Substitutions in a minibinder against a Hyphomicrobiales antitoxin domain

The site posed a problem of mixed chemistry: a binder had to fit a surface of helices and loops where nonpolar side chains lay among charged groups and exposed backbone. The target was the antitoxin Xre/MbcA/ParS-like toxin-binding domain-containing protein from Hyphomicrobiales, and the binder had 77 residues in three helices. All structures were generated by a model, and effects on binding were computed from them rather than measured.

Target sequence: MSELLHQAAPDQTARLEARSVDQLEAFGFTRDEIYRLVAPRRTLARRAANNEPLTLTESDSLRRVIRICETANRIFGDWGRAEGWLRDACPALNGVVPIALLESETGARLVEDELLRIEHGIFL

Starting binder: RSPRERWEAVVENYFRDKELVRRGVEEGRSEEEIVEAGLRFYIEKLEVELSEEEAEIARERRREMVNFYEGRLEAAQ

Each mutant was made from, and compared with, the current lead, initially the starting binder.

Mutant 1 changed alanine 58 to isoleucine in binder helix 3, where the alanine grazed target Leu124. Predicted affinity was essentially unchanged, and the lead stayed. Ile58 found no steady partner, and binder Arg62 lost its hydrogen bond to the Leu124 backbone, so the extra bulk apparently bought nothing.

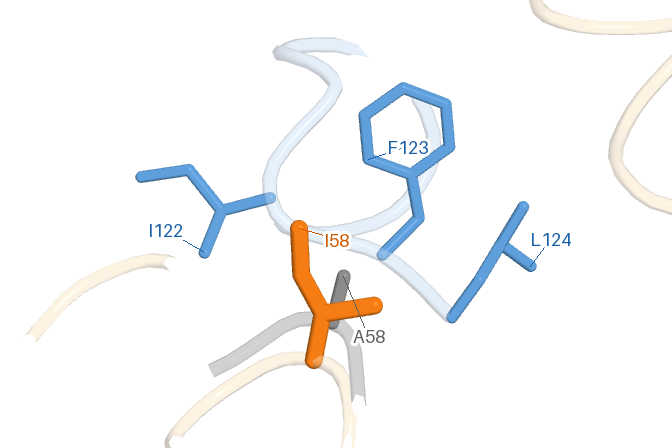
Alanine 58 to isoleucine, with the old side chain in gray, the new one in orange, and target Ile122, Phe123 and Leu124 in blue. Only one of the repeated predictions is pictured each time, with dashes for its possible hydrogen bonds; the text follows the consensus of the predictions, so the two can differ.

Mutant 2 changed tryptophan 7 to leucine in helix 1. The tryptophan lay against target Ile75 and Glu119 and hydrogen-bonded to the Ile75 backbone. The substitution was expected to enhance affinity greatly, and this became the current lead. Leu7 kept both neighbors without the hydrogen bond, while binder Val11 gained contact with Ile75. The smaller side chain may have let the helix sit more snugly.

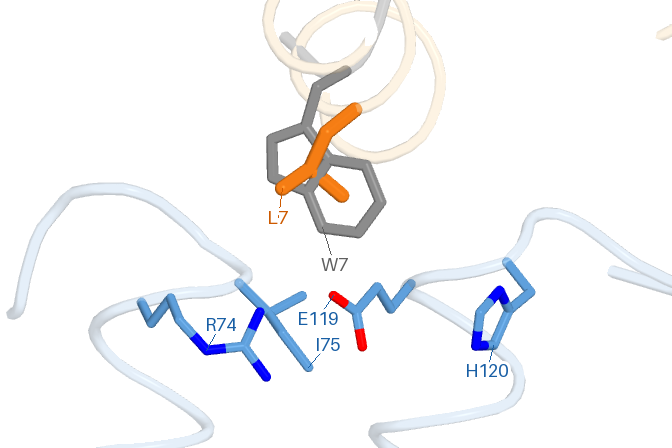
Tryptophan 7 to leucine, beside target Arg74, Ile75, Glu119 and His120.

Mutant 3 combined tyrosine 14 to isoleucine in helix 1 with glutamate 64 to histidine in helix 3. The tyrosine hydrogen-bonded to target Trp85 and rested against it, Ile118 and Leu124; the glutamate brushed target Pro91. The pair was predicted to be very harmful and was dropped. Ile14 touched target Ile118 and Phe123 but not Trp85, and His64 had no steady contact. Losing the tyrosine seemed the likelier cause, although the substitutions were not separated.

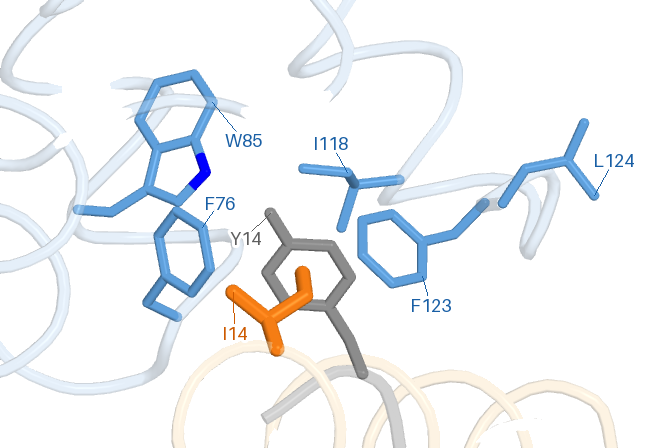
Tyrosine 14 to isoleucine, among target Phe76, Trp85, Ile118, Phe123 and Leu124.

Mutant 4 took phenylalanine 68 to arginine in helix 3, where the ring covered target loop residues Ala89, Pro91 and Gly95. A large reduction in affinity was expected, so phenylalanine stayed. The mutant could not be placed reliably on the target, leaving its contacts uncertain. A charged group would plausibly be a poor match for this nonpolar patch.

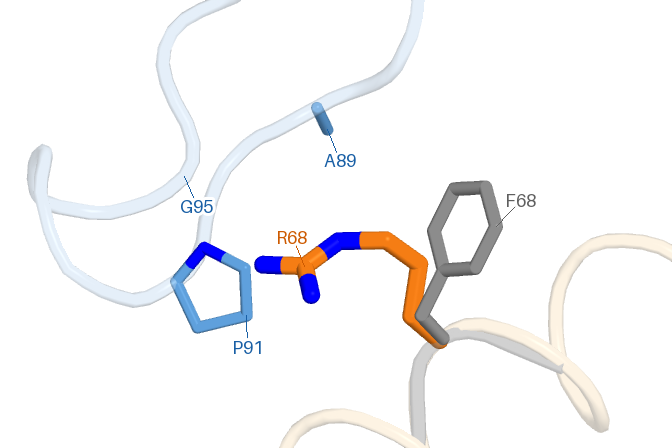
Phenylalanine 68 to arginine near target Ala89, Pro91 and Gly95, with the old binder superimposed on the new pose.

Mutant 5 changed arginine 6 to phenylalanine, at a helix 1 position with no lasting target contact. This was predicted to be harmless but no improvement, and it was not kept. The phenylalanine also failed to engage the target, which probably explained the indifference.

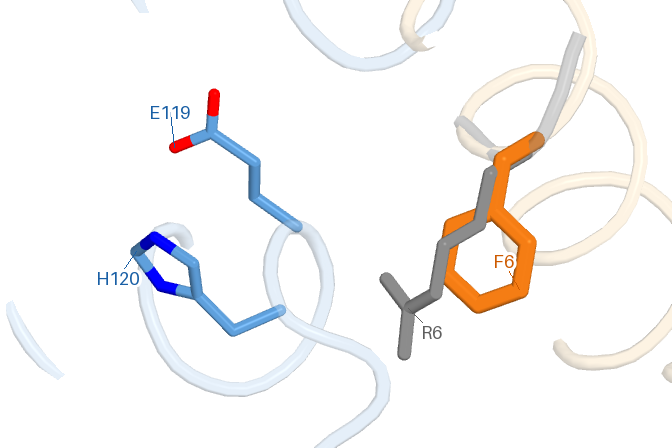
Arginine 6 to phenylalanine, shown with target Glu119 and His120.

Mutant 6 changed valine 10 to asparagine in helix 1, where the valine sat against target Gly121. Predicted to be helpful, it became the current lead. Asn10 stayed on Gly121 and added a hydrogen bond to the target Glu119 backbone, suggesting that a small amide suited this exposed main chain. Binder Tyr14 and Asp17 also took over from Glu54 and Ile57 on target Phe123, while binder Phe15 left target Arg81.

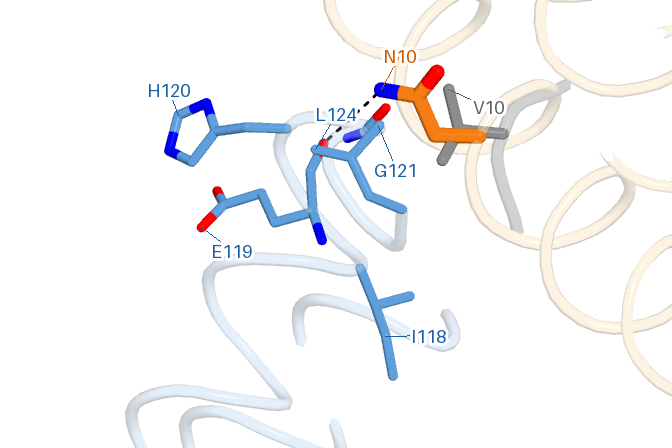
Valine 10 to asparagine, beside target Ile118, Glu119, His120 and Gly121.

Mutant 7 took tyrosine 42 to valine in helix 2. The ring had leaned on target Phe123 and Leu124. Little change in affinity was expected, and the lead was retained. Val42 only skimmed Leu124, and the contacts did not explain why the lost packing cost so little.

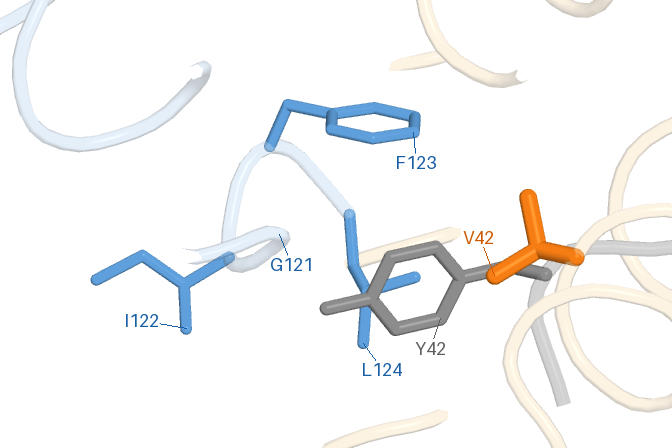
Tyrosine 42 to valine, with target Gly121, Ile122, Phe123 and Leu124.

Mutant 8 paired valine 11 to serine in helix 1 with phenylalanine 68 to tryptophan. The valine touched target Ile75 and Phe76, and the phenylalanine covered target Ala89, Pro91 and Gly95. Together they were expected to reduce affinity sharply, and neither was kept. Ser11 held only Phe76, whereas Trp68 preserved the loop contacts. Binder Lys18 replaced Arg72 in a salt bridge with target Asp88. A hydroxyl in a nonpolar spot may have been costly, but the larger ring could also have contributed.

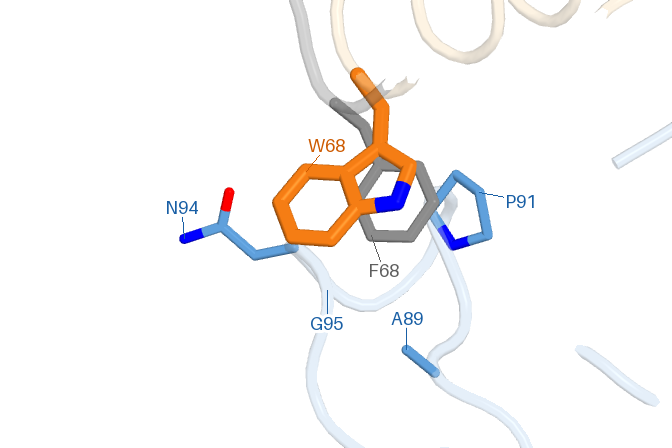
Phenylalanine 68 to tryptophan, with target Ala89, Pro91, Asn94 and Gly95.

Mutant 9 combined tyrosine 42 to isoleucine with phenylalanine 68 to valine, replacing the rings on target Phe123 and Leu124 and on the target's Pro91 loop, respectively. The combination was predicted to be harmful and was set aside. Ile42 just reached Leu124, while Val68 met target Pro91, Asn94 and Gly95 but lost Ala89. Since valine had been tolerated at position 42, suspicion fell on position 68, though without proof.

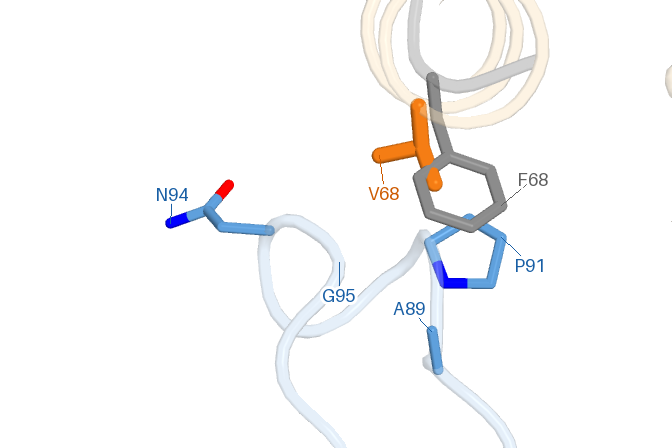
Phenylalanine 68 to valine, with target Ala89, Pro91, Asn94 and Gly95.

Mutant 10 changed glutamate 54 to aspartate in helix 3, where the glutamate had no steady target partner. The predicted effect was neutral, leaving the lead in place. Asp54 kept the charge and made only glancing contact with target Leu124, as might be expected at the rim of an interface.

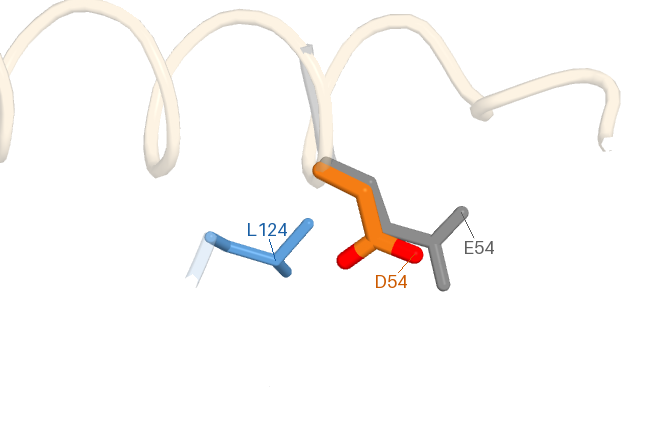
Glutamate 54 to aspartate, shown with target Leu124.

Mutant 11 changed leucine 46 to arginine in the binder loop between helices 2 and 3. The leucine had rested on target Phe123. Affinity was expected to rise, and the mutant became the current lead. Arg46 lay against target Gly121 and hydrogen-bonded to its backbone, while binder Phe41 and Tyr42 picked up target Phe123 and Ile122, respectively. The gain may have come from a long hydrogen-bond donor reaching the main chain as nearby rings took over the packing.

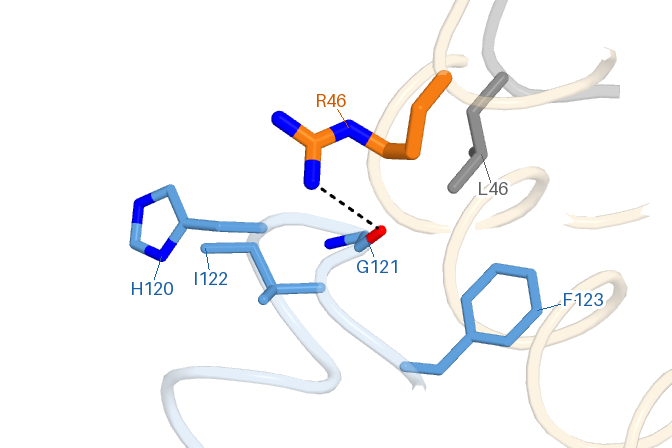
Leucine 46 to arginine, beside target His120, Gly121, Ile122 and Phe123.

Mutant 12 joined asparagine 10 to leucine with arginine 72 to histidine in helix 3. The asparagine touched target Glu119 and Gly121 and bonded to the Glu119 backbone; the arginine formed a salt bridge with target Asp88. This pair was predicted to be strongly harmful and was discarded. Leu10 touched target His120 and Gly121 without the hydrogen bond, and His72 had no stable partner. Either polar loss could have mattered, and new salt bridges from binder Glu12 and Arg61 to target Arg81 and Glu114 evidently did not compensate.

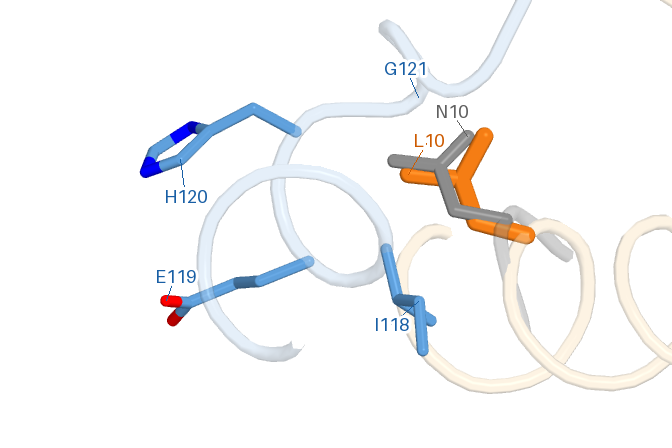
Asparagine 10 to leucine, beside target Ile118, Glu119, His120 and Gly121.

Mutant 13 took leucine 7 to lysine, where the leucine contacted target Ile75 and Glu119. It was expected to reduce affinity, so leucine stayed. Lys7 formed a salt bridge with Glu119 but lost Ile75. Nonpolar contact here appeared to be worth more than an ion pair, which must compete with water.

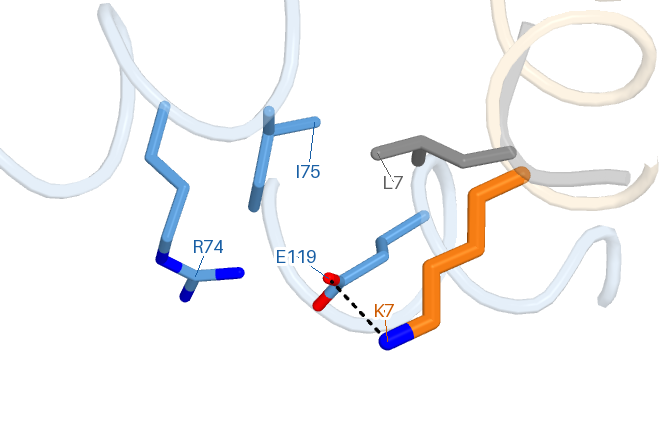
Leucine 7 to lysine, with target Arg74, Ile75 and Glu119.

Mutant 14 changed asparagine 10 to histidine, replacing the amide that sat on target Gly121 and bonded to the Glu119 backbone. The substitution was predicted to be harmful and was not adopted. His10 kept those interactions and added target His120, but binder Phe41, Tyr42 and Arg46 lost packing against target Phe123, Ile122 and Gly121, respectively. The hydrogen bond alone was apparently insufficient, and the bulkier ring may have disturbed the fit nearby.

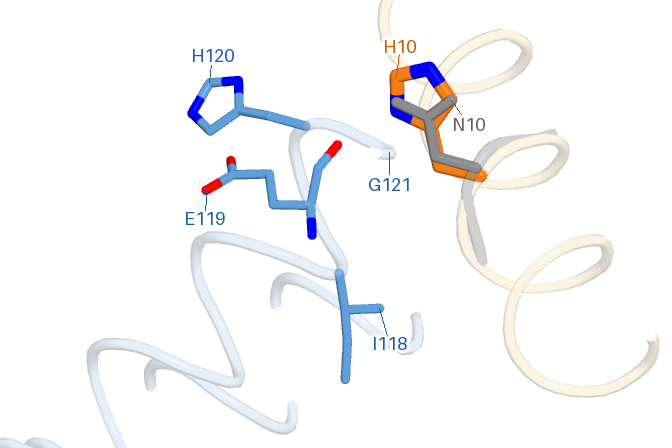
Asparagine 10 to histidine, beside target Ile118, Glu119, His120 and Gly121.

Mutant 15 changed tyrosine 69 to tryptophan in helix 3, where the tyrosine lay against target Pro91. Expected affinity fell steeply, and the lead was unchanged. Trp69 made no lasting contact, binder Lys18 also left Pro91, and binder Asn13 and Phe41 left target Phe123. The larger indole probably could not fit where the tyrosine had sat.

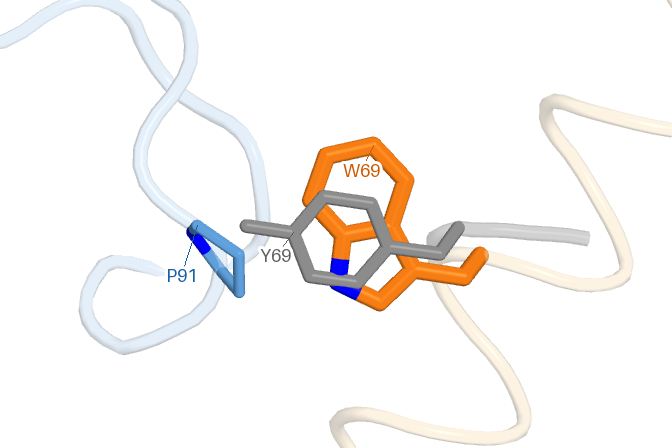
Tyrosine 69 to tryptophan, shown with target Pro91.

Mutant 16 took methionine 65 to isoleucine, at another helix 3 position touching target Pro91. It was predicted to be harmless, with no gain to carry forward. Ile65 maintained the contact, and binder Lys18 gained a hydrogen bond to the target Phe123 backbone. Either nonpolar side chain seemed adequate here.

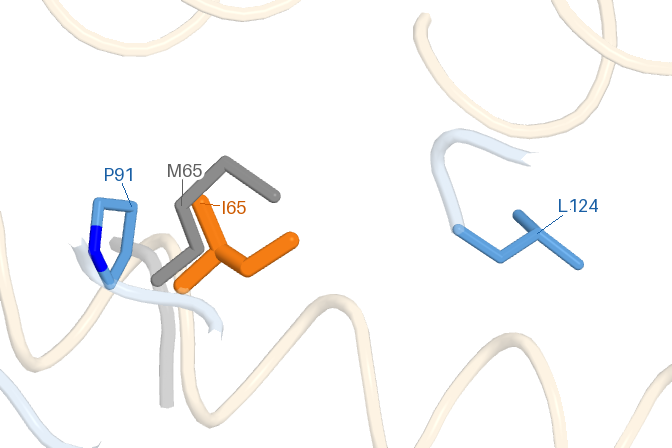
Methionine 65 to isoleucine, with target Pro91 and Leu124.

Mutant 17 changed tyrosine 14 to valine. In the current lead, the tyrosine nestled among target Trp85, Ile118 and Phe123 and hydrogen-bonded to Trp85. The substitution was expected to reduce affinity greatly and was rejected. Val14 kept Ile118 and Phe123 but lost Trp85 entirely, as isoleucine had in mutant 3. This single substitution suggested that the tyrosine's reach to Trp85 mattered, without distinguishing the ring's contribution from the hydroxyl's.

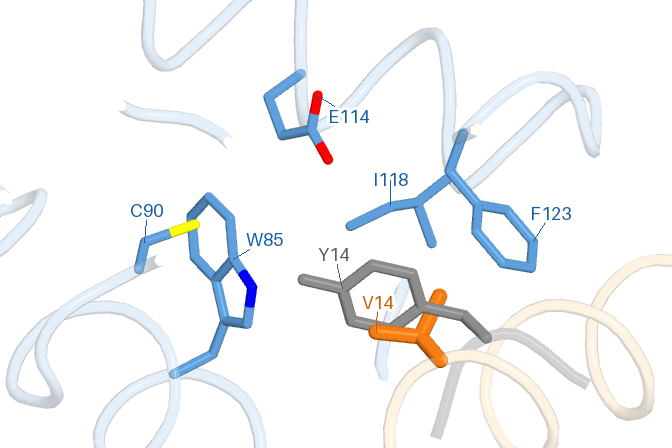
Tyrosine 14 to valine, among target Trp85, Cys90, Glu114, Ile118 and Phe123.

Mutant 18 combined aspartate 17 to leucine in helix 1 with arginine 62 to leucine in helix 3. The aspartate lay against target Phe123, and the arginine lightly brushed Phe123 and Leu124. The pair was predicted to be helpful and became the current lead. Leu17 contacted both target residues, Leu62 settled against Leu124, and binder Tyr42 gained a hydrogen bond to the Leu124 backbone. Nonpolar side chains probably suited the target's greasy tail better than charges, even though binder Arg61 came near the like-charged target Arg117. Neither leucine could be credited alone.

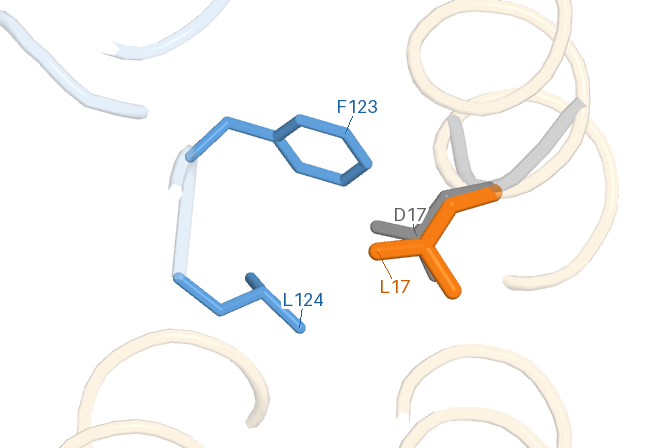
Aspartate 17 to leucine, beside target Phe123 and Leu124.

Mutant 18 was the best design overall, with a confidently modelled interface and a predicted affinity far above that of the start. It carried tryptophan 7 to leucine, valine 10 to asparagine, aspartate 17 to leucine, leucine 46 to arginine and arginine 62 to leucine.

Final binder: RSPRERLEANVENYFRLKELVRRGVEEGRSEEEIVEAGLRFYIEKREVELSEEEAEIARERLREMVNFYEGRLEAAQ

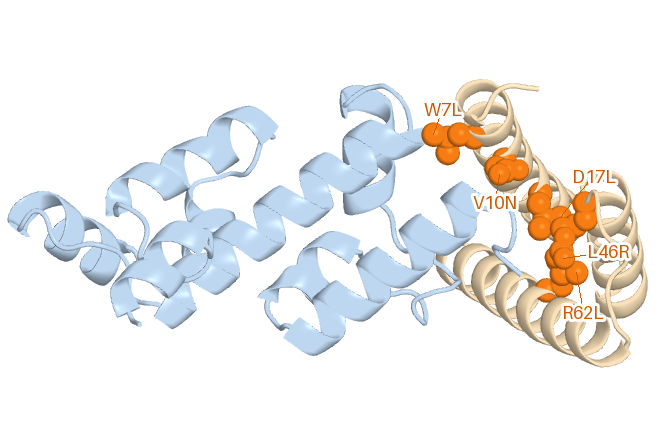
The final complex, with the target in pale blue, the binder in pale orange and the side chains that differ from the start as orange spheres.

The predictions favored an interface carried mainly by binder helices 1 and 3. On helix 1, they preferred a medium-sized nonpolar side chain at position 7 against target Ile75, a compact amide at 10 for the target Glu119 backbone, and tyrosine at 14 reaching target Trp85. Binder Val11 and Phe15 covered target Phe76, though neither was tested alone. On helix 3, phenylalanine at 68 and tyrosine at 69 suited the target loop around Pro91.

Around the target's tail, the predictions favored leucines at binder positions 17 and 62, taken together, and arginine at 46, although its bond to target Gly121 was not evident in the final complex. Binder positions 6, 42, 54, 58 and 65 tolerated the single substitutions tried. The changes to avoid were a charge at 68, lysine or tryptophan at 7, histidine at 10, short branched side chains at 14 and tryptophan at 69. An added salt bridge or a preserved hydrogen bond did not rescue predicted affinity in the mutants that lost these close fits.